The target is ACP phosphodiesterase from Actinomycetes, possibly just one domain of it.

Target sequence: MTYKVAYIIGSLSSTSVNRKLVGAMIADAPQDLEFVEANFSQFPLYSPDLEADYPQVATEFKTILEEADAVLIASPEYDRSIPGGLKNAIDWMGRPWGSNPIGGKPLYVVGASVGSVGAALGQAAVRQTLSFFNPLNMTQPEMFLQANADSFGEDGRFVDAGTQAFVKSAVEAFAEFIRRHA

Starting nanobody binder, numbered sequentially along its chain: QVQLQESGGGLVQAGGSLRLSCAASGRTSSIRVVGWFRQAPGKEREFVAAIILSLDFPYDADSVKGRFAISRDNAKNTVYLQMNSLKPEDTAVYYCAAQLAITSLSGAESYDYWGQGTQVTVSS

Backbone model:
Amino acid sequence: MTYKVAYIIGSLSSTSVNRKLVGAMIADAPQDLEFVEANFSQFPLYSPDLEADYPQVATEFKTILEEADAVLIASPEYDRSIPGGLKNAIDWMGRPWGSNPIGGKPLYVVGASVGSVGAALGQAAVRQTLSFFNPLNMTQPEMFLQANADSFGEDGRFVDAGTQAFVKSAVEAFAEFIRRHA
Amino acid sequence: QVQLQESGGGLVQAGGSLRLSCAASGRTSSIRVVGWFRQAPGKEREFVAAIILSLDFPYDADSVKGRFAISRDNAKNTVYLQMNSLKPEDTAVYYCAAQLAITSLSGAESYDYWGQGTQVTVSS
Repeated sequence: MTYKVAYIIGSLSSTSVNRKLVGAMIADAPQDLEFVEANFSQFPLYSPDLEADYPQVATEFKTILEEADAVLIASPEYDRSIPGGLKNAIDWMGRPWGSNPIGGKPLYVVGASVGSVGAALGQAAVRQTLSFFNPLNMTQPEMFLQANADSFGEDGRFVDAGTQAFVKSAVEAFAEFIRRHA
Repeated sequence: QVQLQESGGGLVQAGGSLRLSCAASGRTSSIRVVGWFRQAPGKEREFVAAIILSLDFPYDADSVKGRFAISRDNAKNTVYLQMNSLKPEDTAVYYCAAQLAITSLSGAESYDYWGQGTQVTVSS
């Protein structure tokens, strides 16, 4: 049985450590998980005025989430909180009224930053915001990693074998959480 | 500010066991990872084991896997290194270290605070 995991990278930066974090998670993920990115880089800023001509990119994003068995979000922390672009994507996710592509689905929020607290407050804001959609939040293990570009090798894994072992154990826990709730 | 104090070192015969302790004091609530490193004369400091405290997640270097075990005492600010099946090659000064982040479990440069070290000598 194969489970589809939609993943969202909260940073739009081309050098995003959170994109690299998801890469490291995928590299050692169980083979019964298939990953697909739900990308929000082309979203217009949300306005109710735009709902009458609903953006194709927002429809595509929501379809990926609707078709997924689970959602993985790797978020940076901008200004002690949720990144603006990610919040905007969540604004679109809940529209039109009644839209809920993640309700009842396993959700895992992780993150990395160059700062020592590993984007913990950004992740907390993401979890708080998404509680509106009633997902099944996997709360442990928390993943608050300090990382930069040099933390990752050419194969996409963390260069530090201990850090990669932790990341592997976390994605294995997420796979088990998905299997239990699928 | 964090202070670390190792204890439990000494002289032991090959095949024997020792348990090292690392007692932390000061701002201990900031500590995310505790690690053990060792340094033999004329050699560079070598990673031995680490534990992510909040998750009780241990990780051991390949050179000691199956022989050494890192653990913590939840009631105290103390981390242990149980060393079994000791070999003369394990002779070194053992250092406890702490990180205020989860950066690199095995990289010494990622550890913010260091103890003074405790000597372990394994005789043949």

Every structure and binding effect here is predicted by computer, not measured.

Is predicted binding lower or higher after L105R, in the binder's CDR3? Lower, so the starting design remains the incumbent. Leu105 rests against the target's Gly162, and its backbone hydrogen-bonds to the target's Asp160. With arginine, no reliable complex emerges. A long, charged side chain may be a poor cover for the bare helix surface at a glycine.

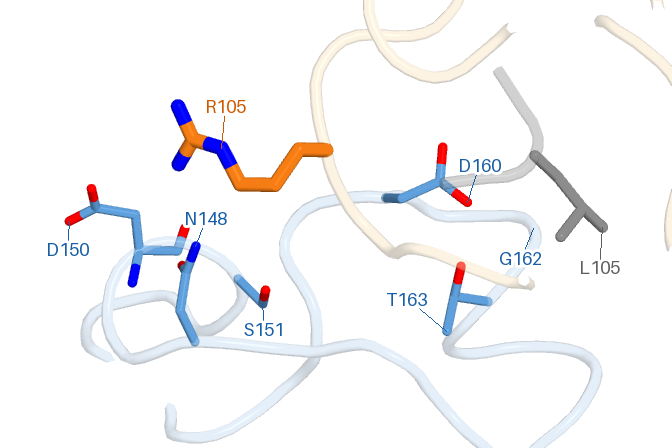
L105R overlaid on the earlier pose near Asp160, Gly162 and Thr163, with the old side chain gray, the new one orange and target residues blue. The close-ups each come from a single predicted structure, whose polar contacts are dashed; a bond that most other predictions lack is treated as absent in the text.

Is modelled binding worse or better with S104P, in CDR3? Worse. Ser104 touches and hydrogen-bonds to the target's Asp160, while the proline variant cannot be placed with confidence. Proline's ring restricts the backbone and may distort this turn.

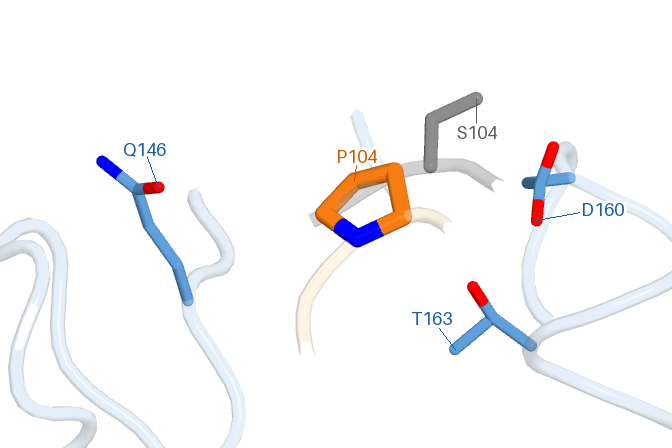
S104P with the target's Gln146, Asp160 and Thr163.

Does I102G, in CDR3, leave expected binding increased, decreased or unchanged? Decreased. Ile102 lies against the target's Leu145 and forms a backbone-to-backbone hydrogen bond with Gln146 on the same strand. Glycine leaves the binding mode uncertain, probably because it removes hydrophobic contact and loosens the paired backbone.

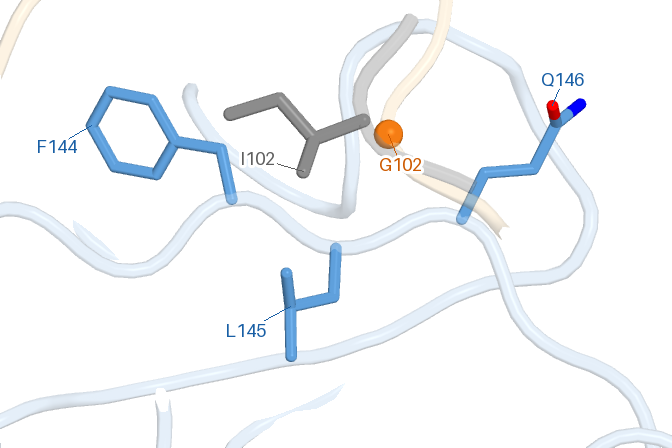
I102G overlaid on the earlier pose beside the target's Phe144, Leu145 and Gln146.

Is predicted binding better after Y59W, in CDR2, or not? No, it is worse. Tyr59 covers the target's Ala161, Gly162 and Ala165, small helix residues that let a flat ring lie close. Tryptophan gives no dependable pose, so its larger ring may not fit.

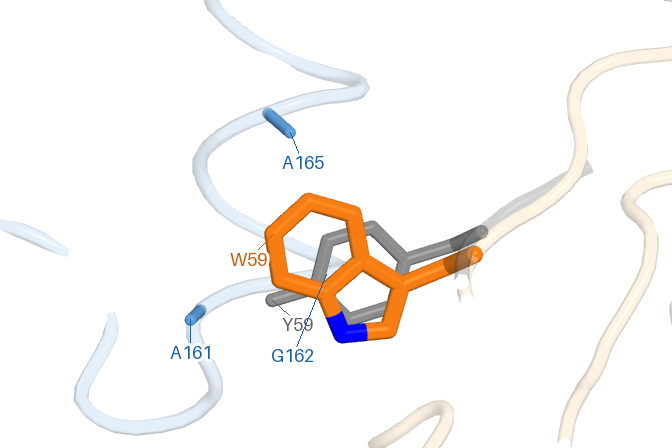
Y59W with the target's Ala161, Gly162 and Ala165.

What binding is expected from G107I, in CDR3, relative to the incumbent? Likely comparable, and the edit is not kept. Glycine and isoleucine both only graze the target's Asp160, so the added bulk finds little to hold. The binder's Ser104 also loses its hydrogen bond to Asp160, with no evident net cost.

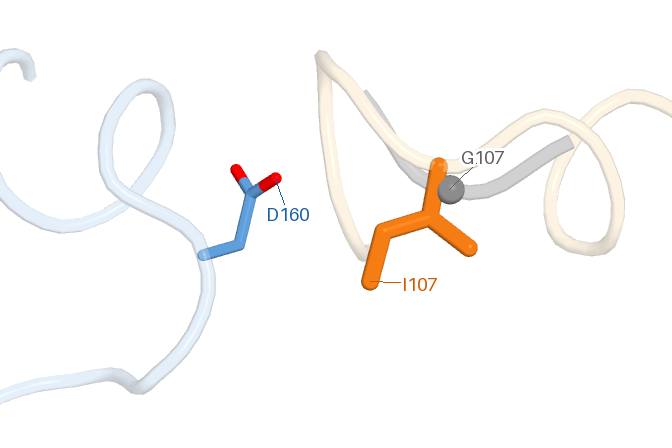
G107I with the target's Asp160.

Is computed binding lower or higher after G107R? Lower. Gly107 sits at the fringe of the target's Asp160, where arginine might seem able to form a salt bridge, but the variant has no trustworthy placement. The contacts do not explain why.

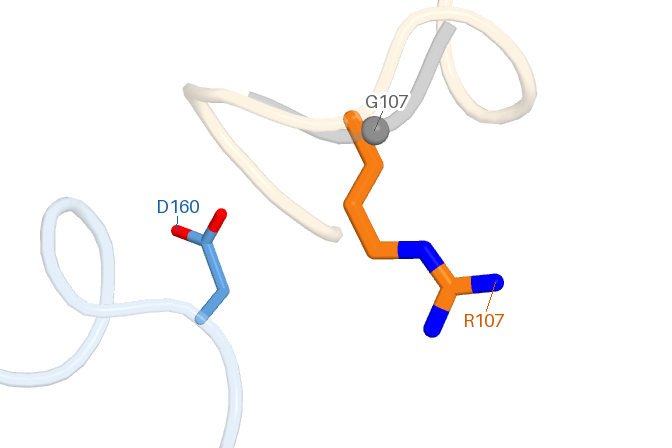
G107R with the target's Asp160.

Is predicted binding worse or better with S104A? Better, and this variant becomes the incumbent. Alanine gives up serine's hydrogen bond to the target's Asp160 but still nestles against it. A small side chain seems to matter more here than a hydroxyl, which is costly to pull away from water.

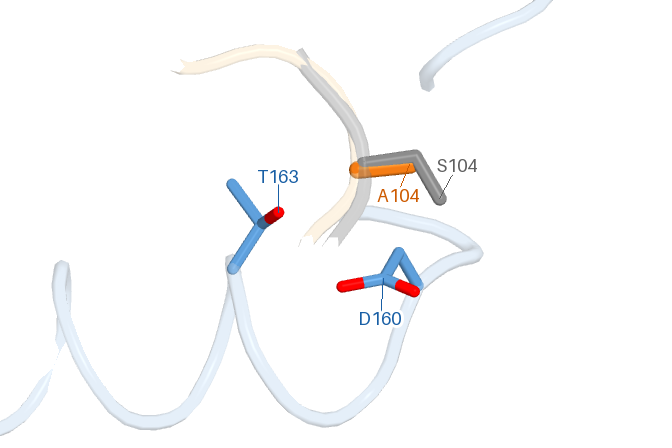
S104A with the target's Asp160 and Thr163.

Does T103H, in CDR3, leave modelled binding increased, decreased or unchanged? Sharply decreased. Thr103 hydrogen-bonds to the target's Gln146 and, through its backbone, to Thr163, bridging strand and helix. Histidine yields no convincing complex, perhaps because its ring is too wide for that space.

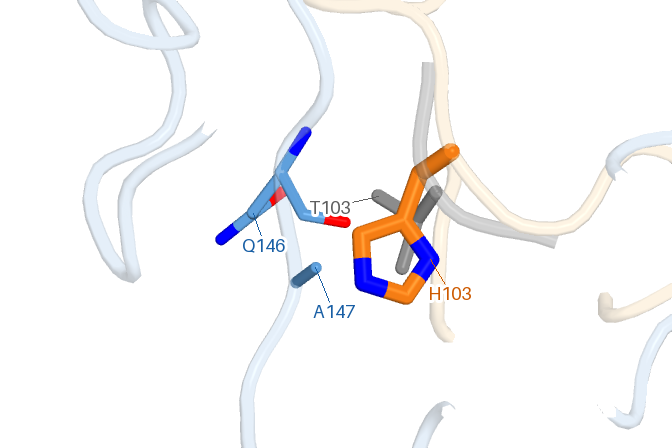
T103H with the target's Gln146 and Ala147.

Is expected binding better after R32S, in CDR1, or not? No, it is worse. Arg32 has no consistent contact with the target, yet serine makes the pose uncertain. Direct contacts cannot account for this, though arginine might support the binder's own loops.

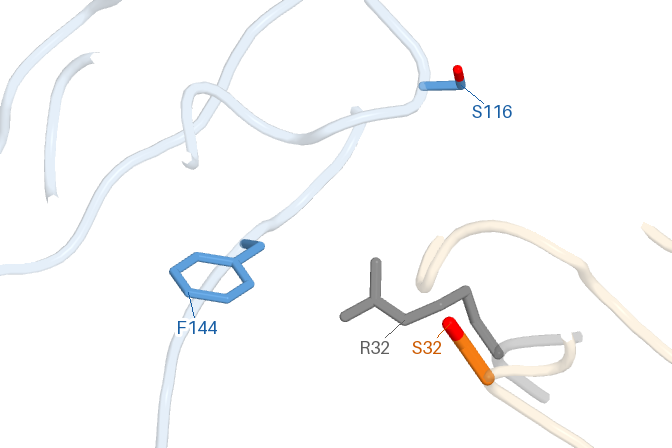
R32S with the target's Ser116 and Phe144.

How is L105V expected to bind compared with the incumbent? Likely less well. Valine keeps leucine's contact with the target's Gly162 and the backbone bond to Asp160, and adds a backbone bond to Thr163. The contacts alone do not explain the decline, but a shorter side chain that branches near the backbone may cover the helix less snugly.

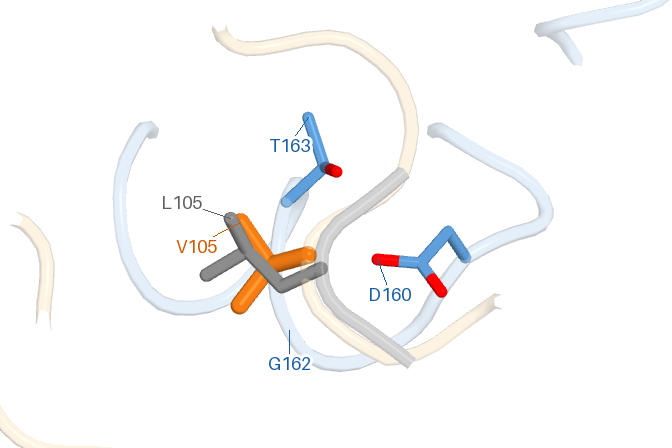
L105V with the target's Asp160, Gly162 and Thr163.

Is predicted binding lower or higher after A104I? Much lower. Ala104 tucks against the target's Asp160, whereas isoleucine leaves no well-defined complex. Together with the serine and proline variants, this suggests a cramped position that needs a small residue with an ordinary backbone.

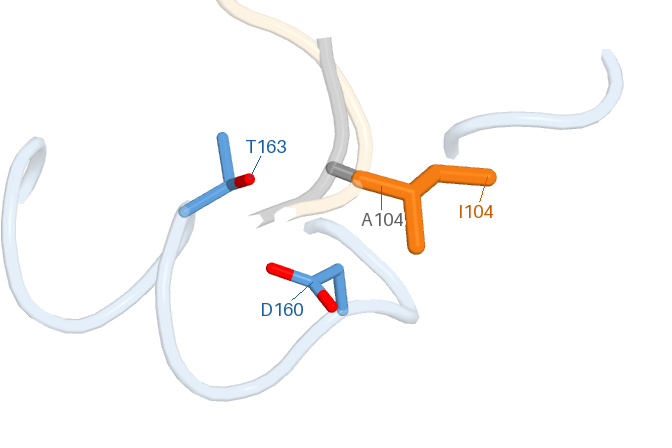
A104I with the target's Asp160 and Thr163.

Is computed binding worse or better with S106T, in CDR3? Better, so the edit joins S104A in the incumbent. Ser106 hydrogen-bonds to the target's Asp160 through both backbone and side chain. Threonine preserves both bonds and also presses against Asp160, so its extra methyl group probably improves the fit.

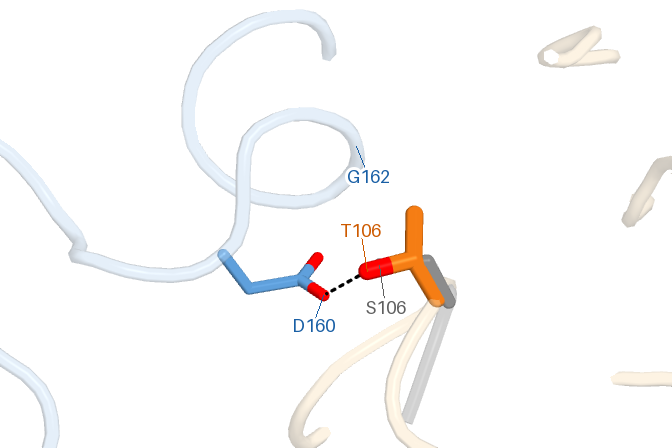
S106T with the target's Asp160 and Gly162.

Does T103I leave predicted binding increased, decreased or unchanged? Essentially unchanged, and threonine stays. Isoleucine loses the hydrogen bond to the target's Gln146, but still leans on that residue and keeps the backbone bond to Thr163. Both side chains branch at their first carbon, unlike histidine, so shape may count for more than polarity.

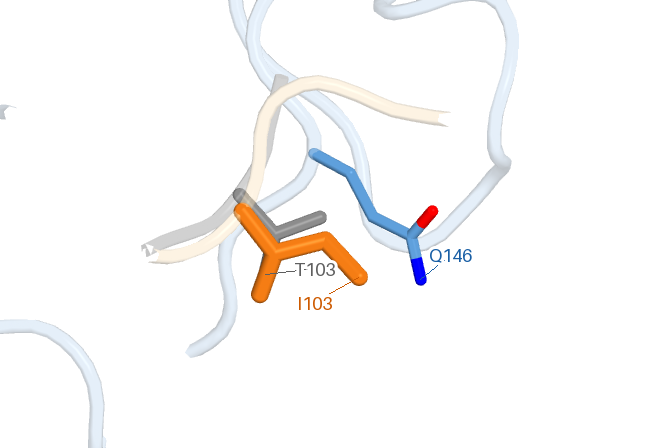
T103I with the target's Gln146.

Is modelled binding better after L105I, or not? No, it is worse. Like valine, isoleucine retains the contacts with the target's Gly162 and Asp160 and gains a backbone bond to Thr163. The hydrogen bond from the binder's Thr103 also shifts to the backbone of the target's Gln146. Isoleucine matches leucine in size, so branching near the backbone may be the drawback.

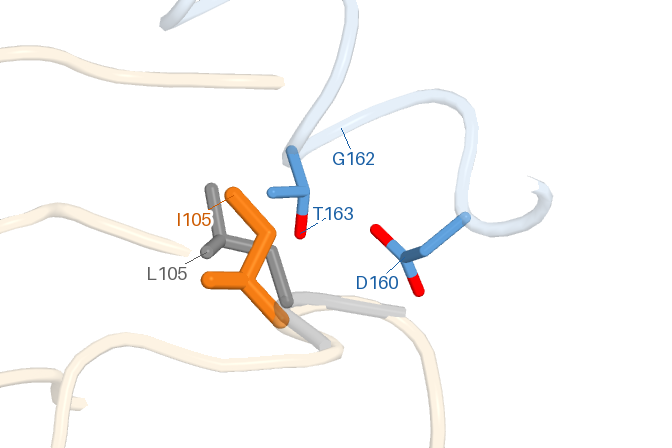
L105I with the target's Asp160, Gly162 and Thr163.

What binding is expected from L105H relative to the incumbent? Likely far weaker. Leucine's fit against the target's Gly162 and its backbone bond to Asp160 give way to an unresolved pose. With arginine, valine and isoleucine also ranking below leucine, this spot appears to favor both its nonpolar character and its particular shape.

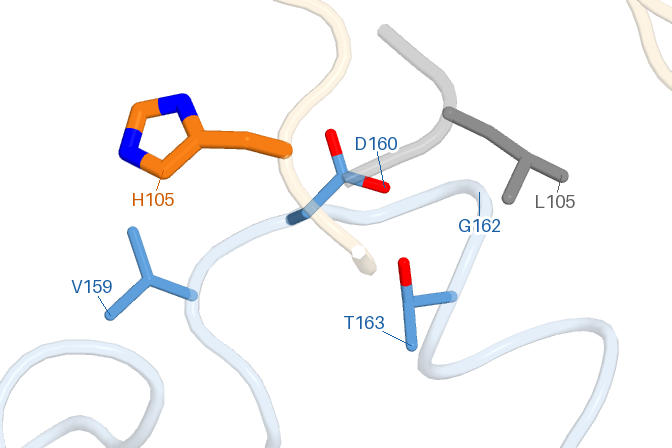
L105H overlaid on the earlier pose near the target's Val159, Asp160, Gly162 and Thr163.

Is predicted binding lower or higher after Y59S? Much lower. Serine is too short to replace tyrosine's cover over the target's Ala161, Gly162 and Ala165, and no credible pose results. Since tryptophan also does worse, the patch seems to suit a ring of tyrosine's size.

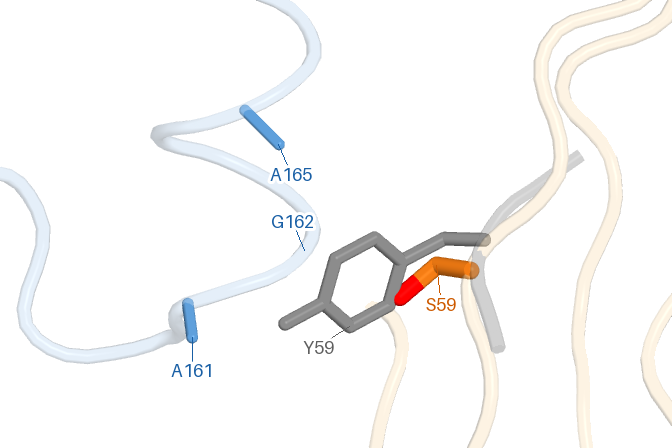
Y59S with the target's Ala161, Gly162 and Ala165.

Is expected binding worse or better with L55S, in CDR2? Far better, and the edit is carried into the incumbent. Leu55 sits against the target's Pro141 and Phe166, while serine only brushes them. Lost contact does not by itself explain a gain. Leucine may crowd this edge, or a small polar residue may let the loop settle more comfortably.

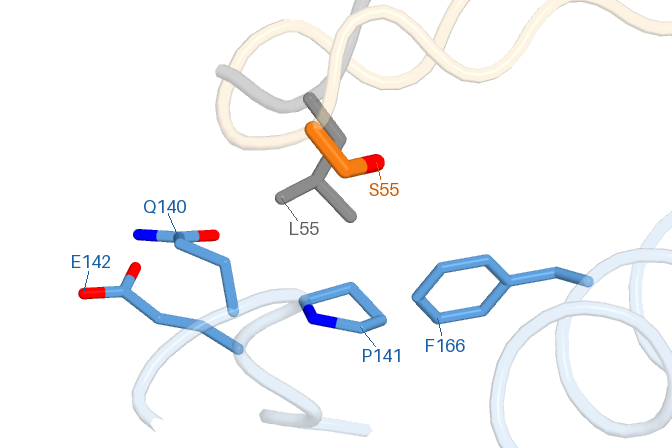
L55S with the target's Gln140, Pro141, Glu142 and Phe166.

Does A101S, in CDR3, leave computed binding increased, decreased or unchanged? About unchanged, so alanine stays. Serine keeps alanine's contacts with the target's Ser116 and Gln146 and adds a hydrogen bond to Gln146. That bond may only repay the cost of taking the hydroxyl out of water.

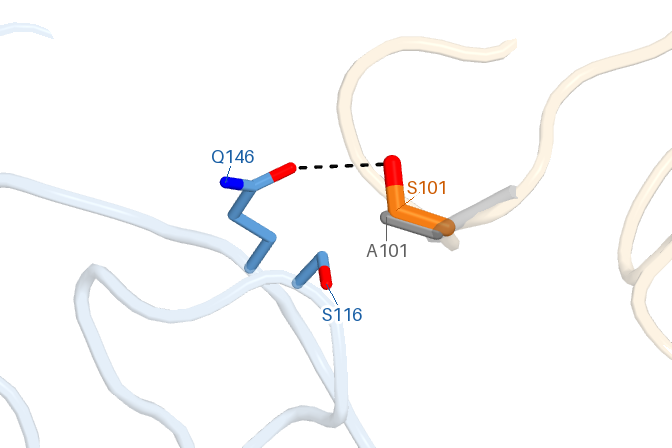
A101S with the target's Ser116 and Gln146.

The best design overall carries L55S, S104A and S106T. It is predicted to bind far better than the starting nanobody, with a confidently modelled interface.

Final sequence: QVQLQESGGGLVQAGGSLRLSCAASGRTSSIRVVGWFRQAPGKEREFVAAIILSSDFPYDADSVKGRFAISRDNAKNTVYLQMNSLKPEDTAVYYCAAQLAITALTGAESYDYWGQGTQVTVSS

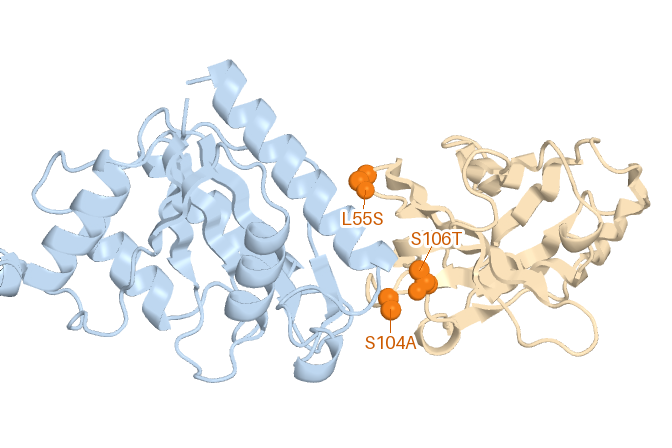
The whole final complex, with the target pale blue, the binder pale orange and the side chains changed from the start as orange spheres.

The predictions favor a binder whose CDR3 spans the target's Leu145–Gln146 strand and the Asp160–Thr163 stretch leading into a helix. On the strand side, binder position 101 accepts alanine or serine, Ile102 supplies hydrophobic contact and backbone pairing, and 103 accepts the branched threonine or isoleucine. Around the target's Asp160, the preferred binder residues are a small alanine at 104, leucine at 105 over the target's Gly162, and threonine at 106 for hydrogen bonding with close contact.

CDR2 covers the helix. Tyrosine is favored at 59, over the target's Ala161, Gly162 and Ala165. The binder's Ile52 and Phe57, neither of them varied, both meet the target's Phe166, and Phe57 also reaches Ala165 and Ser169. At binder position 55, small, polar serine is strongly preferred to leucine.

The predictions argue against glycine at 102, histidine at 103, proline or bulk at 104, arginine at 107, and every replacement tried for the binder's Leu105, Tyr59 and Arg32. They also caution against judging an edit by added hydrogen bonds, since side-chain size and shape appear to be the better guide on this surface.